The target was a TIGR01244 family phosphatase from Reinekea.

Target sequence: MSWTQIADNYFVSPQITLADVEEASRQGFDTIICNRPDAEDPGQPTFEEISAAATRAGMACIHIPMVNINISSAQVEALKPIVAEDKKVLAYCRSGRRSAVLFEATTQG

Starting nanobody binder, numbered sequentially along the chain: QVKLEESGGGLVQAGGSLRLSCAASGSISRSFLLGWFRQAPGKEREFVADILVRFNAAYYADSVKGRFTIYRDNYKNTVYLQMNSLKPEDTAVYYCNAIDVGTNQQYWGQGTQVTVSS

Computed backbone of the complex, before any changes:
């Protein structure tokens, strides 16, 4: 399992599969965050595909796309309420790097 | 301010190894990405590897994964890049880079040349 825990209820991952969405539900995750824009790589599942699978598995799925690690205030403001909830989160992008950076930028102050 | 000073570059035969070092002056906060980019002649600068300090989480470009290892000394402001199984395609100027993720401010070293001969 390639999911990296970076806080008590916050995990980051490389690109997830539809099977990973089902596994996240089994492990008690509440929310999936997609930090990856659609169409970065051939064969990449779209946000809509992942979101549909998350919904079928009883999880929320939120798109906060990041083209690079330059964080915007809009991205931080979108993440803030999610982090404030006591919910278990799996965030992903291509490698997990952007997902970890956004969490750091949102929680450092 | 953060100042970055690279060392460890040089000429090496294909299949060989080098270790790059980057010393940062001043305190690196937990909100920093510390790592390496490289630029080959006629090409754009590309990401190689970095560490997000707060989580000690390392990330790699696909082209170097499995061959390069990035790590830092937690008590010194120094980040290292161990480069194994070097290929001629790794020939580039390697730049140390520090990014404050909260402000998006970036700092760059002067670069160190790595040349891999066949």
């Amino acid at each position: 399992m390639s999911w990296t825990q970076i806080a008590d209820n916050y995990f980051v991952s490389p690109q997830i599969t539809l099977a990973d969405v089902e596994e996240a539900s089994r492990q008690g995750f509440d929310t999936i965050i997609c930090n990856r824009p659609d169409a970065e790589d051939p064969g990449q599942p779209t946000f809509e595909e992942i979101s549909a699978a998350a919904t079928r598995a009883g999880m929320a799925c939120i798109h906060i796309p990041m083209v690079n690690i330059n964080i915007s205030s809009a991205q931080v403001e979108a993440l803030k309420p999610i982090v404030a909830e006591d919910k278990k989160v799996l965030a992903y992008c291509r490698s997990g790097r952007r997902s970890a950076v956004l969490f750091e930028a949102t929680t450092q102050g | 301010q953060v100042k970055l000073e690279e060392s460890g570059g040089g000429l090496v035969q294909a299949g060989g190894s080098l270790r790059l070092s980057c010393a940062a002056s001043g305190s690196i906060s937990r909100s920093f990405l510390l790592g390496w980019f490289r630029q080959a002649p006629g090409k754009e600068r590309e990401f190689v590897a970095d560490i997000l300090v707060r989580f000690n989480a390392a990330y790699y470009a696909d082209s170097v994964k499995g061959r390069f290892t990035i790590y830092r000394d937690n008590y010194k402001n120094t980040v290292y890049l161990q480069m194994n199984s070097l290929k001629p395609e790794d020939t580039a100027v390697y730049y140390c880079n520090a990014i404050d993720v909260g402000t998006n401010q970036q700092y760059w070293g002067q670069g160190t040349q790595v040349t891999v001969s066949s």

All structures and binding outcomes here were computed, and none was measured.

The first round changed S to Q at binder position 31 and L to W at position 52. S31, in CDR1, had hydrogen-bonded to target Q108, while L52, in CDR2, lay against helical target residues A100 and E104. Following these edits, the binder was predicted to bind much more weakly, and both were dropped. The variant had no reliable pose. Tryptophan may have crowded the helix, but the glutamine could also have been responsible.

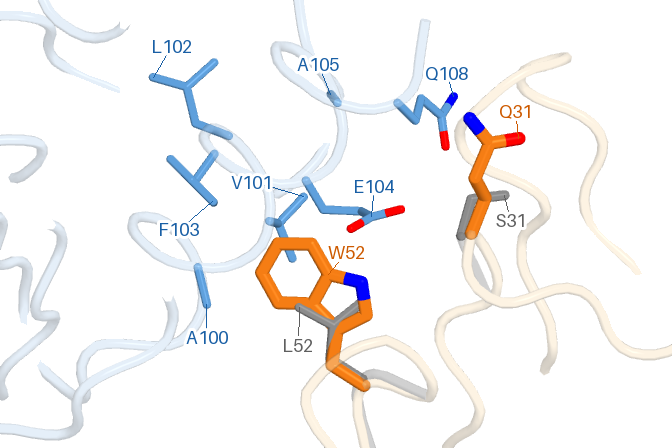
S to Q at 31 and L to W at 52, overlaid on the earlier pose near target A100, E104 and Q108, with old side chains gray, new ones orange and target residues blue. These views use one predicted model apiece and draw its polar contacts as dashes; the description keeps to bonds found in a majority of the models.

Next came I to V at binder position 99, a CDR3 residue touching I69 in a target loop. Relative to the working design, still the starting sequence, the edit seemed to leave predicted complex formation about the same, and isoleucine stayed. Valine also reached I69, suggesting that the missing carbon had contributed little.

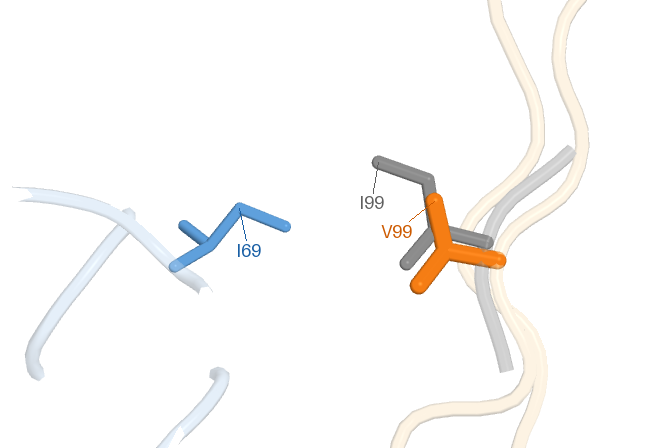
I to V at 99, beside target I69.

Round three changed R to K at binder position 54 in CDR2. The arginine had rested against target E104, formed a salt bridge with it and hydrogen-bonded to target T107. In the lysine variant, the binder's predicted hold was far weaker, and the edit was discarded. No dependable pose emerged. Positive charge alone was apparently insufficient, perhaps because lysine lacks arginine's reach and its flat, hydrogen-bonding guanidinium group.

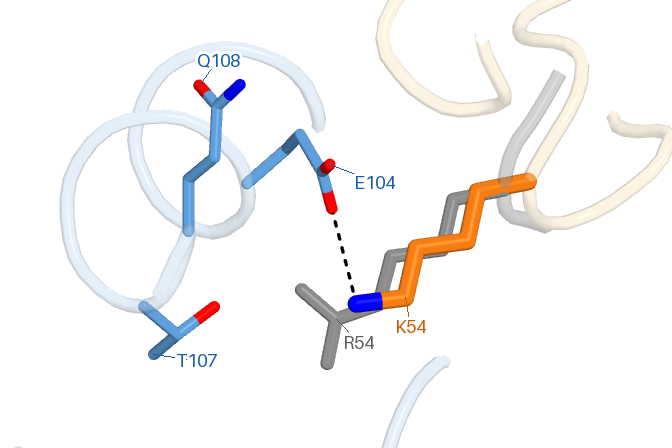
R to K at 54, with target E104, T107 and Q108.

Round four paired R to K at binder position 30, which only grazed target E104, with L to T at position 52, the contact for target A100 and E104. Benchmarked against the working design, the variant ranked far lower for predicted binding and was set aside. Its placement was uncertain. Small, polar threonine may have covered the helix poorly, though neither edit was tested alone.

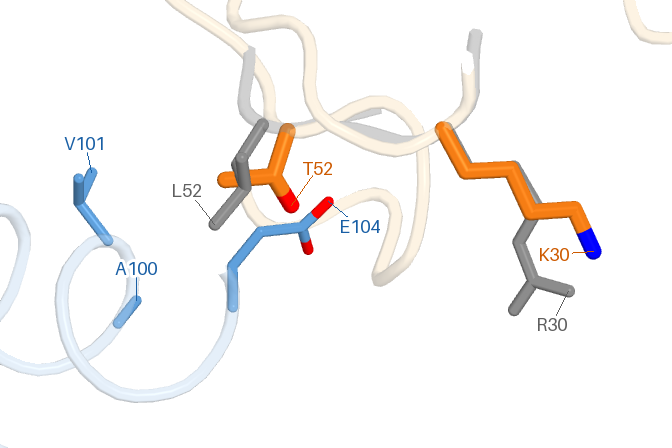
R to K at 30 and L to T at 52, with target A100, V101 and E104.

Round five changed N to L at binder position 104 in CDR3. The asparagine had touched target N70 and hydrogen-bonded to the backbone of target I71. Following this edit, modelled binding was weaker, so asparagine remained. Leucine touched both loop residues but could not make the hydrogen bond, and binder L33 lost contact with target V101. Nonpolar contact was probably a poor substitute for pairing with the backbone.

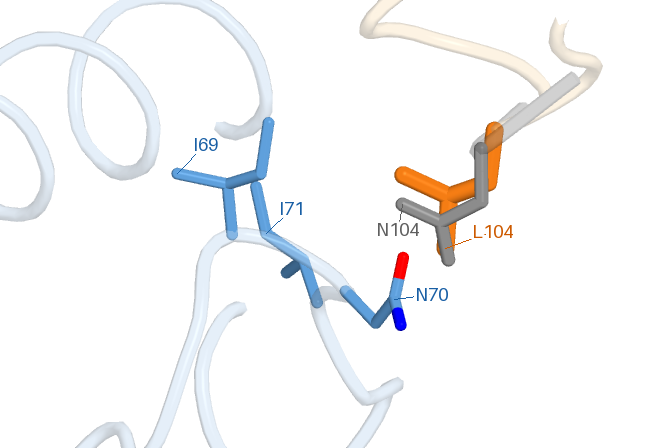
N to L at 104, against target I69, N70 and I71.

Round six made two CDR2 edits, D to E at position 50 and F to H at position 55. D50 had formed a salt bridge with target R97, and F55 had nestled against target I6, F103 and E104. Relative to the working design, the pair seemed to strongly disfavor complex formation in the prediction and was rejected. No trustworthy pose was found. A longer acid could have misaligned the salt bridge, or a more polar ring could have suited the largely hydrophobic patch poorly.

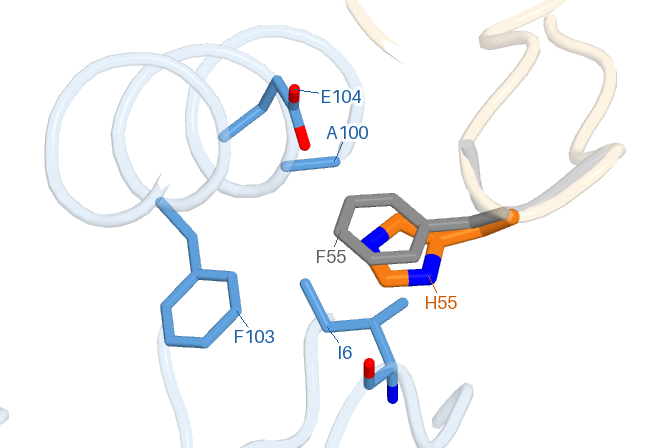
F to H at 55, overlaid on the earlier pose near target I6, F103 and E104.

In round seven the edit was Y to I at binder position 59, whose CDR2 tyrosine lay against target G96 and R97. In this variant, the computed hold on the target was far weaker, and tyrosine was retained. The binder could not be placed with confidence. Glycine leaves the backbone exposed, and a flat ring plausibly covered it and the neighboring arginine better than a branched chain could.

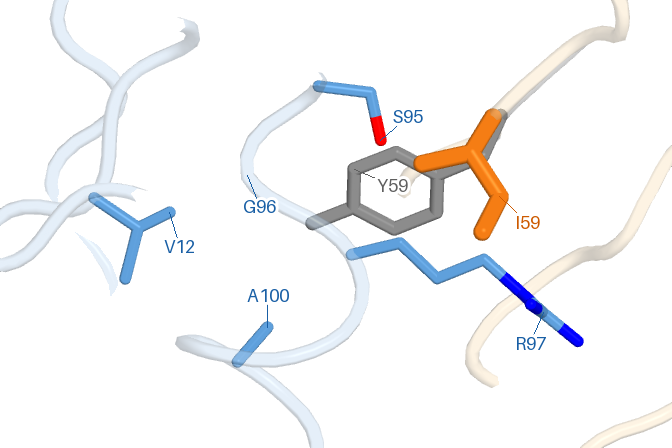
Y to I at 59, overlaid on the earlier pose near target S95, G96 and R97.

Round eight changed Y to L at position 59, the same contact for target G96 and R97. Benchmarked against the working design, this variant ranked far lower for predicted binding and was dropped. It too lacked a reliable pose. Moving the branch point had not helped, which pointed to a need for tyrosine's ring, its hydroxyl or both.

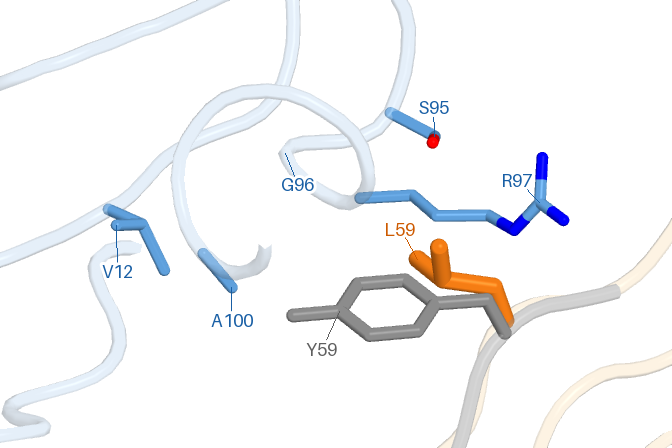
Y to L at 59, overlaid on the earlier pose near target S95, G96 and R97.

Round nine changed I to F at binder position 99, the partner of target I69. Following this edit, the binder was predicted to bind more strongly, and the variant became the working design. Phenylalanine touched target N70 as well as I69. Elsewhere, binder S31 gained a hydrogen bond to target E104, while binder R54 lost its bond to T107. The ring probably helped by covering more of the loop than isoleucine or valine had.

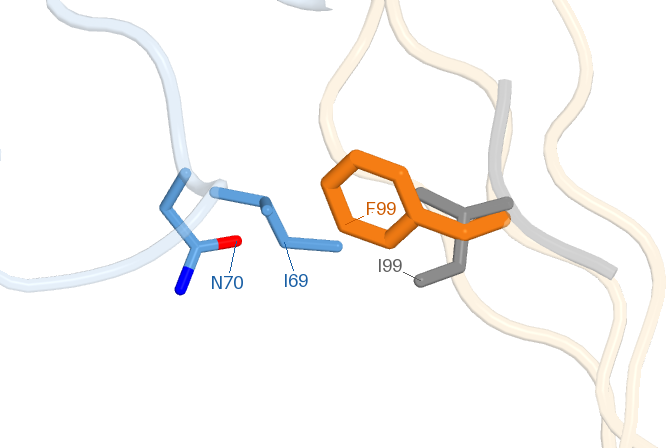
I to F at 99, with target I69 and N70.

Round ten changed S to N at binder position 31, where serine now touched and hydrogen-bonded to target E104. Relative to the working design, the edit seemed to leave modelled complex formation essentially unaffected, and serine stayed. Asparagine leaned against target Q108 instead, binder R54 regained its bond to T107, and binder F55 touched E104. These gains may have offset the lost hydrogen bond.

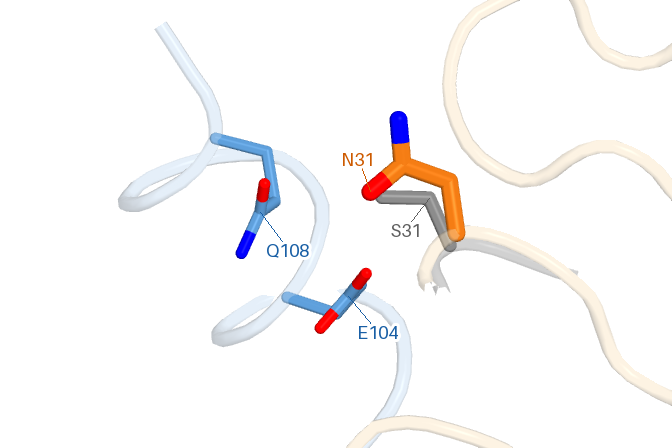
S to N at 31, with target E104 and Q108.

Round eleven combined R to L at binder position 54 with F to V at position 55. R54 had salt-bridged to target E104, and F55 had contacted target I6 and F103. In this variant, the predicted hold was weaker, and neither edit was kept. L54 touched E104 and Q108 without a salt bridge, while V55 reached only I6. Either loss could have mattered, though the contacts did not explain why this setback was milder than lysine's at 54.

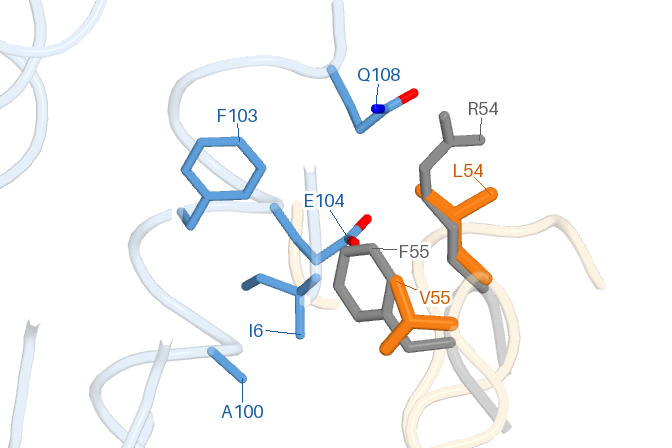
R to L at 54 and F to V at 55, with target I6, F103, E104 and Q108.

Round twelve changed L to E at binder position 52, which rested on target A100. Benchmarked against the working design, the variant ranked far lower for computed binding and was discarded. It gave no convincing pose. Glutamate would have brought a charge onto a nonpolar surface close to target E104, so the cost of shedding water and repulsion between acids were both likely causes.

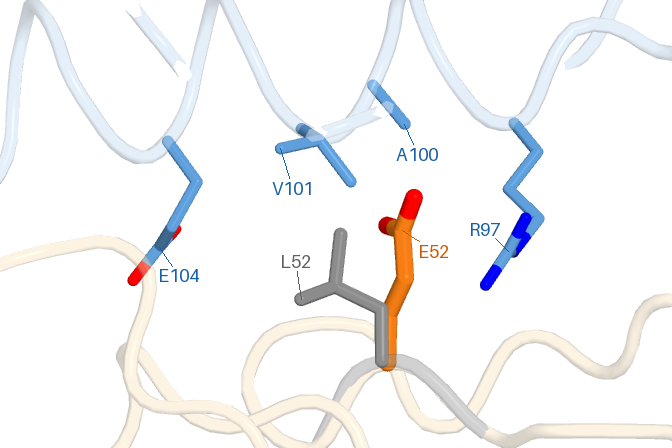
L to E at 52, overlaid on the earlier pose near target R97, A100, V101 and E104.

Round thirteen changed V to I at binder position 101 in CDR3, which faced the target's own V101, along with E104 and A105. Following this edit, predicted binding was stronger, and isoleucine joined F99 in the working design. Its partners were unchanged, so the added carbon presumably filled the space against the helix more snugly.

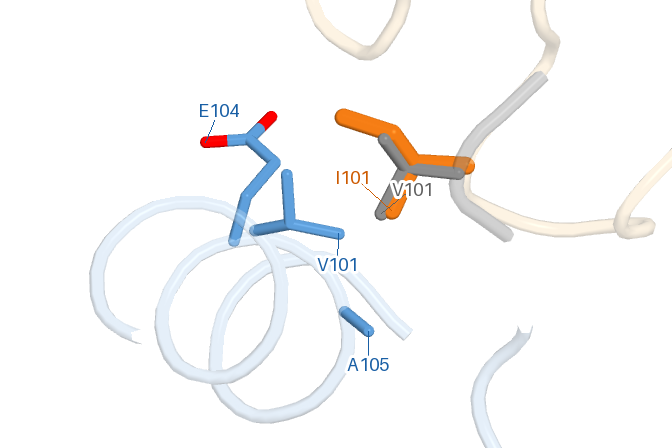
V to I at binder position 101, against target V101, E104 and A105.

Round fourteen changed F to N at binder position 55 and N to Q at position 104. F55 had contacted target I6 and F103, while N104 had touched target N70 and bonded to the I71 backbone. Relative to the working design, the pair seemed to disfavor predicted complex formation and was not adopted. Q104 preserved the backbone bond, but N55 merely brushed target T4, Q5 and I6. Binder L52 lost target A100 and V101, although binder D50 gained contact with R97. Losing the ring looked the likelier cause, but no variant isolated it.

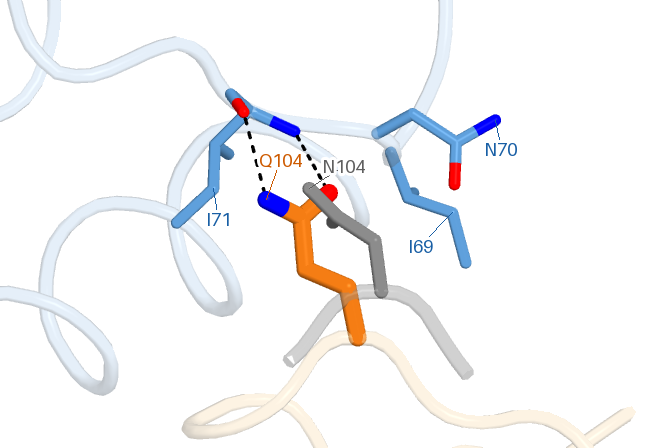
N to Q at 104, with target I69, N70 and I71.

Round fifteen changed N to V at binder position 104, the residue bonded to the target I71 backbone. In the valine variant, the modelled hold was weaker, and asparagine stayed. Valine touched only target N70. As with leucine, the missing hydrogen bond was the probable cost.

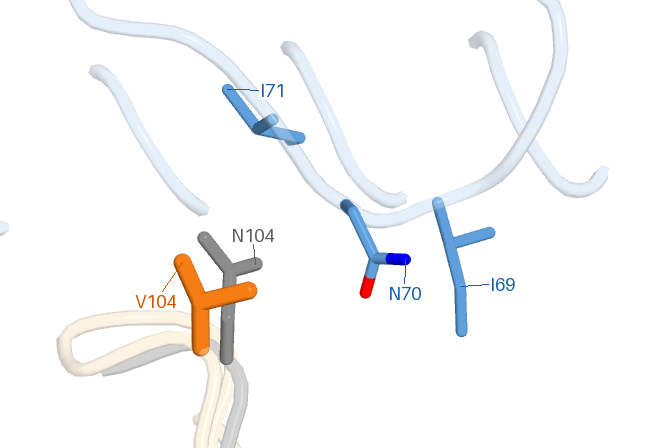
N to V at 104, with target I69, N70 and I71.

Round sixteen paired L to F at binder position 52 with G to L at position 102. L52 had lain against target A100 and V101, whereas G102, in CDR3, had no lasting target contact. Benchmarked against the working design, the variant ranked higher for predicted binding, and both edits were carried forward. F52 kept the same partners, and L102 reached target Q108. Binder D50 added contact with target R97 and binder F55 with E104, while binder L33 lost V101. Fuller coverage of the helix probably helped, but the credit could not be divided.

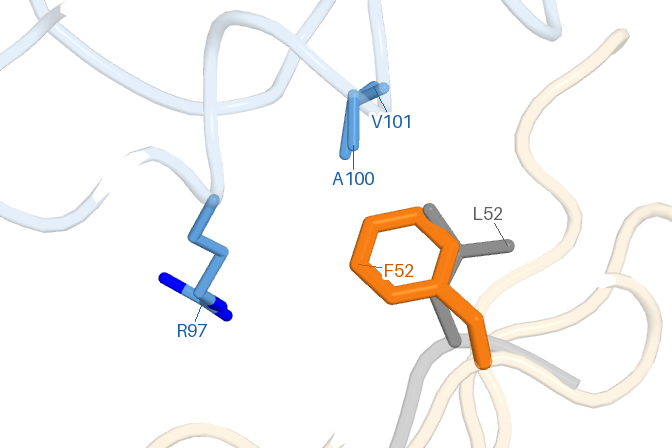
L to F at 52, with target R97, A100 and V101.

Round seventeen changed D to N at binder position 100, a CDR3 residue with no persistent target contact. Following this edit, the binder was expected to bind about as strongly as before, and aspartate remained. Asparagine also stayed clear of the target, so the charge here apparently mattered little.

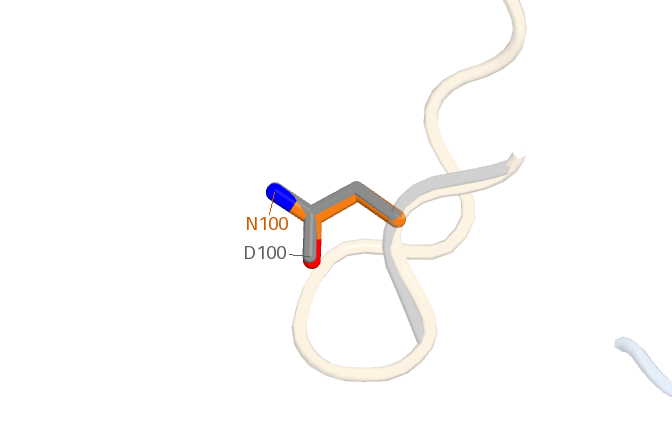
D to N at 100, with no target residue near enough to draw.

Round eighteen changed S to P at binder position 31 and L to I at position 102. S31 had hydrogen-bonded to target E104, and L102 had touched target Q108. Relative to the working design, the pair seemed to disfavor computed complex formation and was dropped. P31 touched target E104 and Q108, I102 touched A105, Q108 and G109, and binder F52 reached E104. However, the serine's hydrogen bond vanished, as did one from binder R54 to Q108. Broader contact perhaps failed to repay those losses, or proline strained the loop.

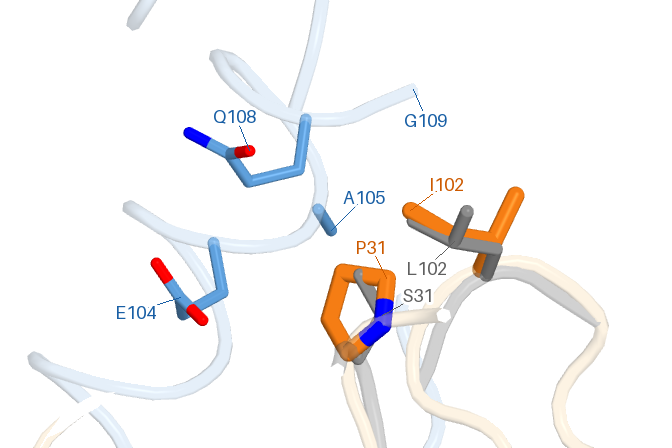
S to P at 31 and L to I at 102, with target E104, A105, Q108 and G109.

Round nineteen changed R to Y at binder position 54, where arginine salt-bridged to target E104 and hydrogen-bonded to Q108. In the tyrosine variant, the predicted hold was far weaker, so arginine stayed. Tyrosine only skimmed those residues, and binder S31 lost its contact and hydrogen bond with E104. The rigid, uncharged ring seemed to unsettle the polar network around that glutamate.

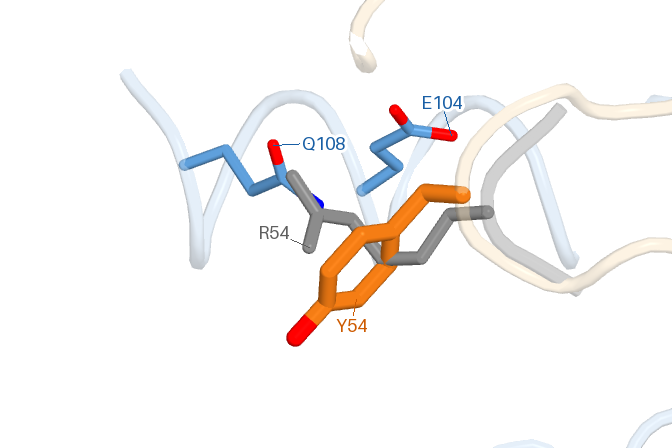
R to Y at 54, with target E104 and Q108.

The best design overall came from round sixteen and carried L to F at 52, I to F at 99, V to I at 101 and G to L at 102. It ranked far above the start for predicted binding, with a confidently modelled interface.

Final sequence: QVKLEESGGGLVQAGGSLRLSCAASGSISRSFLLGWFRQAPGKEREFVADIFVRFNAAYYADSVKGRFTIYRDNYKNTVYLQMNSLKPEDTAVYYCNAFDILTNQQYWGQGTQVTVSS

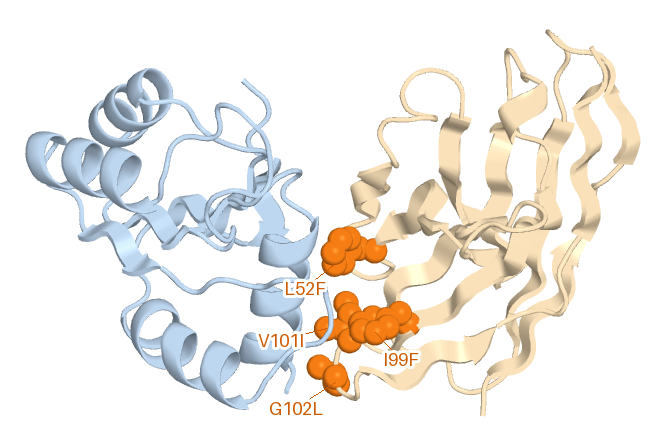
The final complex, with the target pale blue, the binder pale orange and the side chains changed from the start as orange spheres.

The predictions favored fuller hydrophobic coverage around preserved polar anchors. Along the target helix, that meant binder F52 over A100 and V101, binder I101 against V101, E104 and A105, and binder L102 at Q108, although F52 and L102 were only introduced together. Aromatic rings were also favored at binder 99 against target I69, at 59 over target S95, G96 and R97, and, on evidence from paired edits, at 55 beside target I6.

Among the anchors, the models preferred arginine at binder 54 for target E104, a small polar residue at 31, and an amide at 104 for the target I71 backbone. Binder D50 and D62 paired with target R97 and R94 respectively, and binder F47 lay against R97, though none of these was varied alone. The predictions argued against an acid at 52, aliphatic replacements at 59 or 104, and replacing R54, even with another positive residue.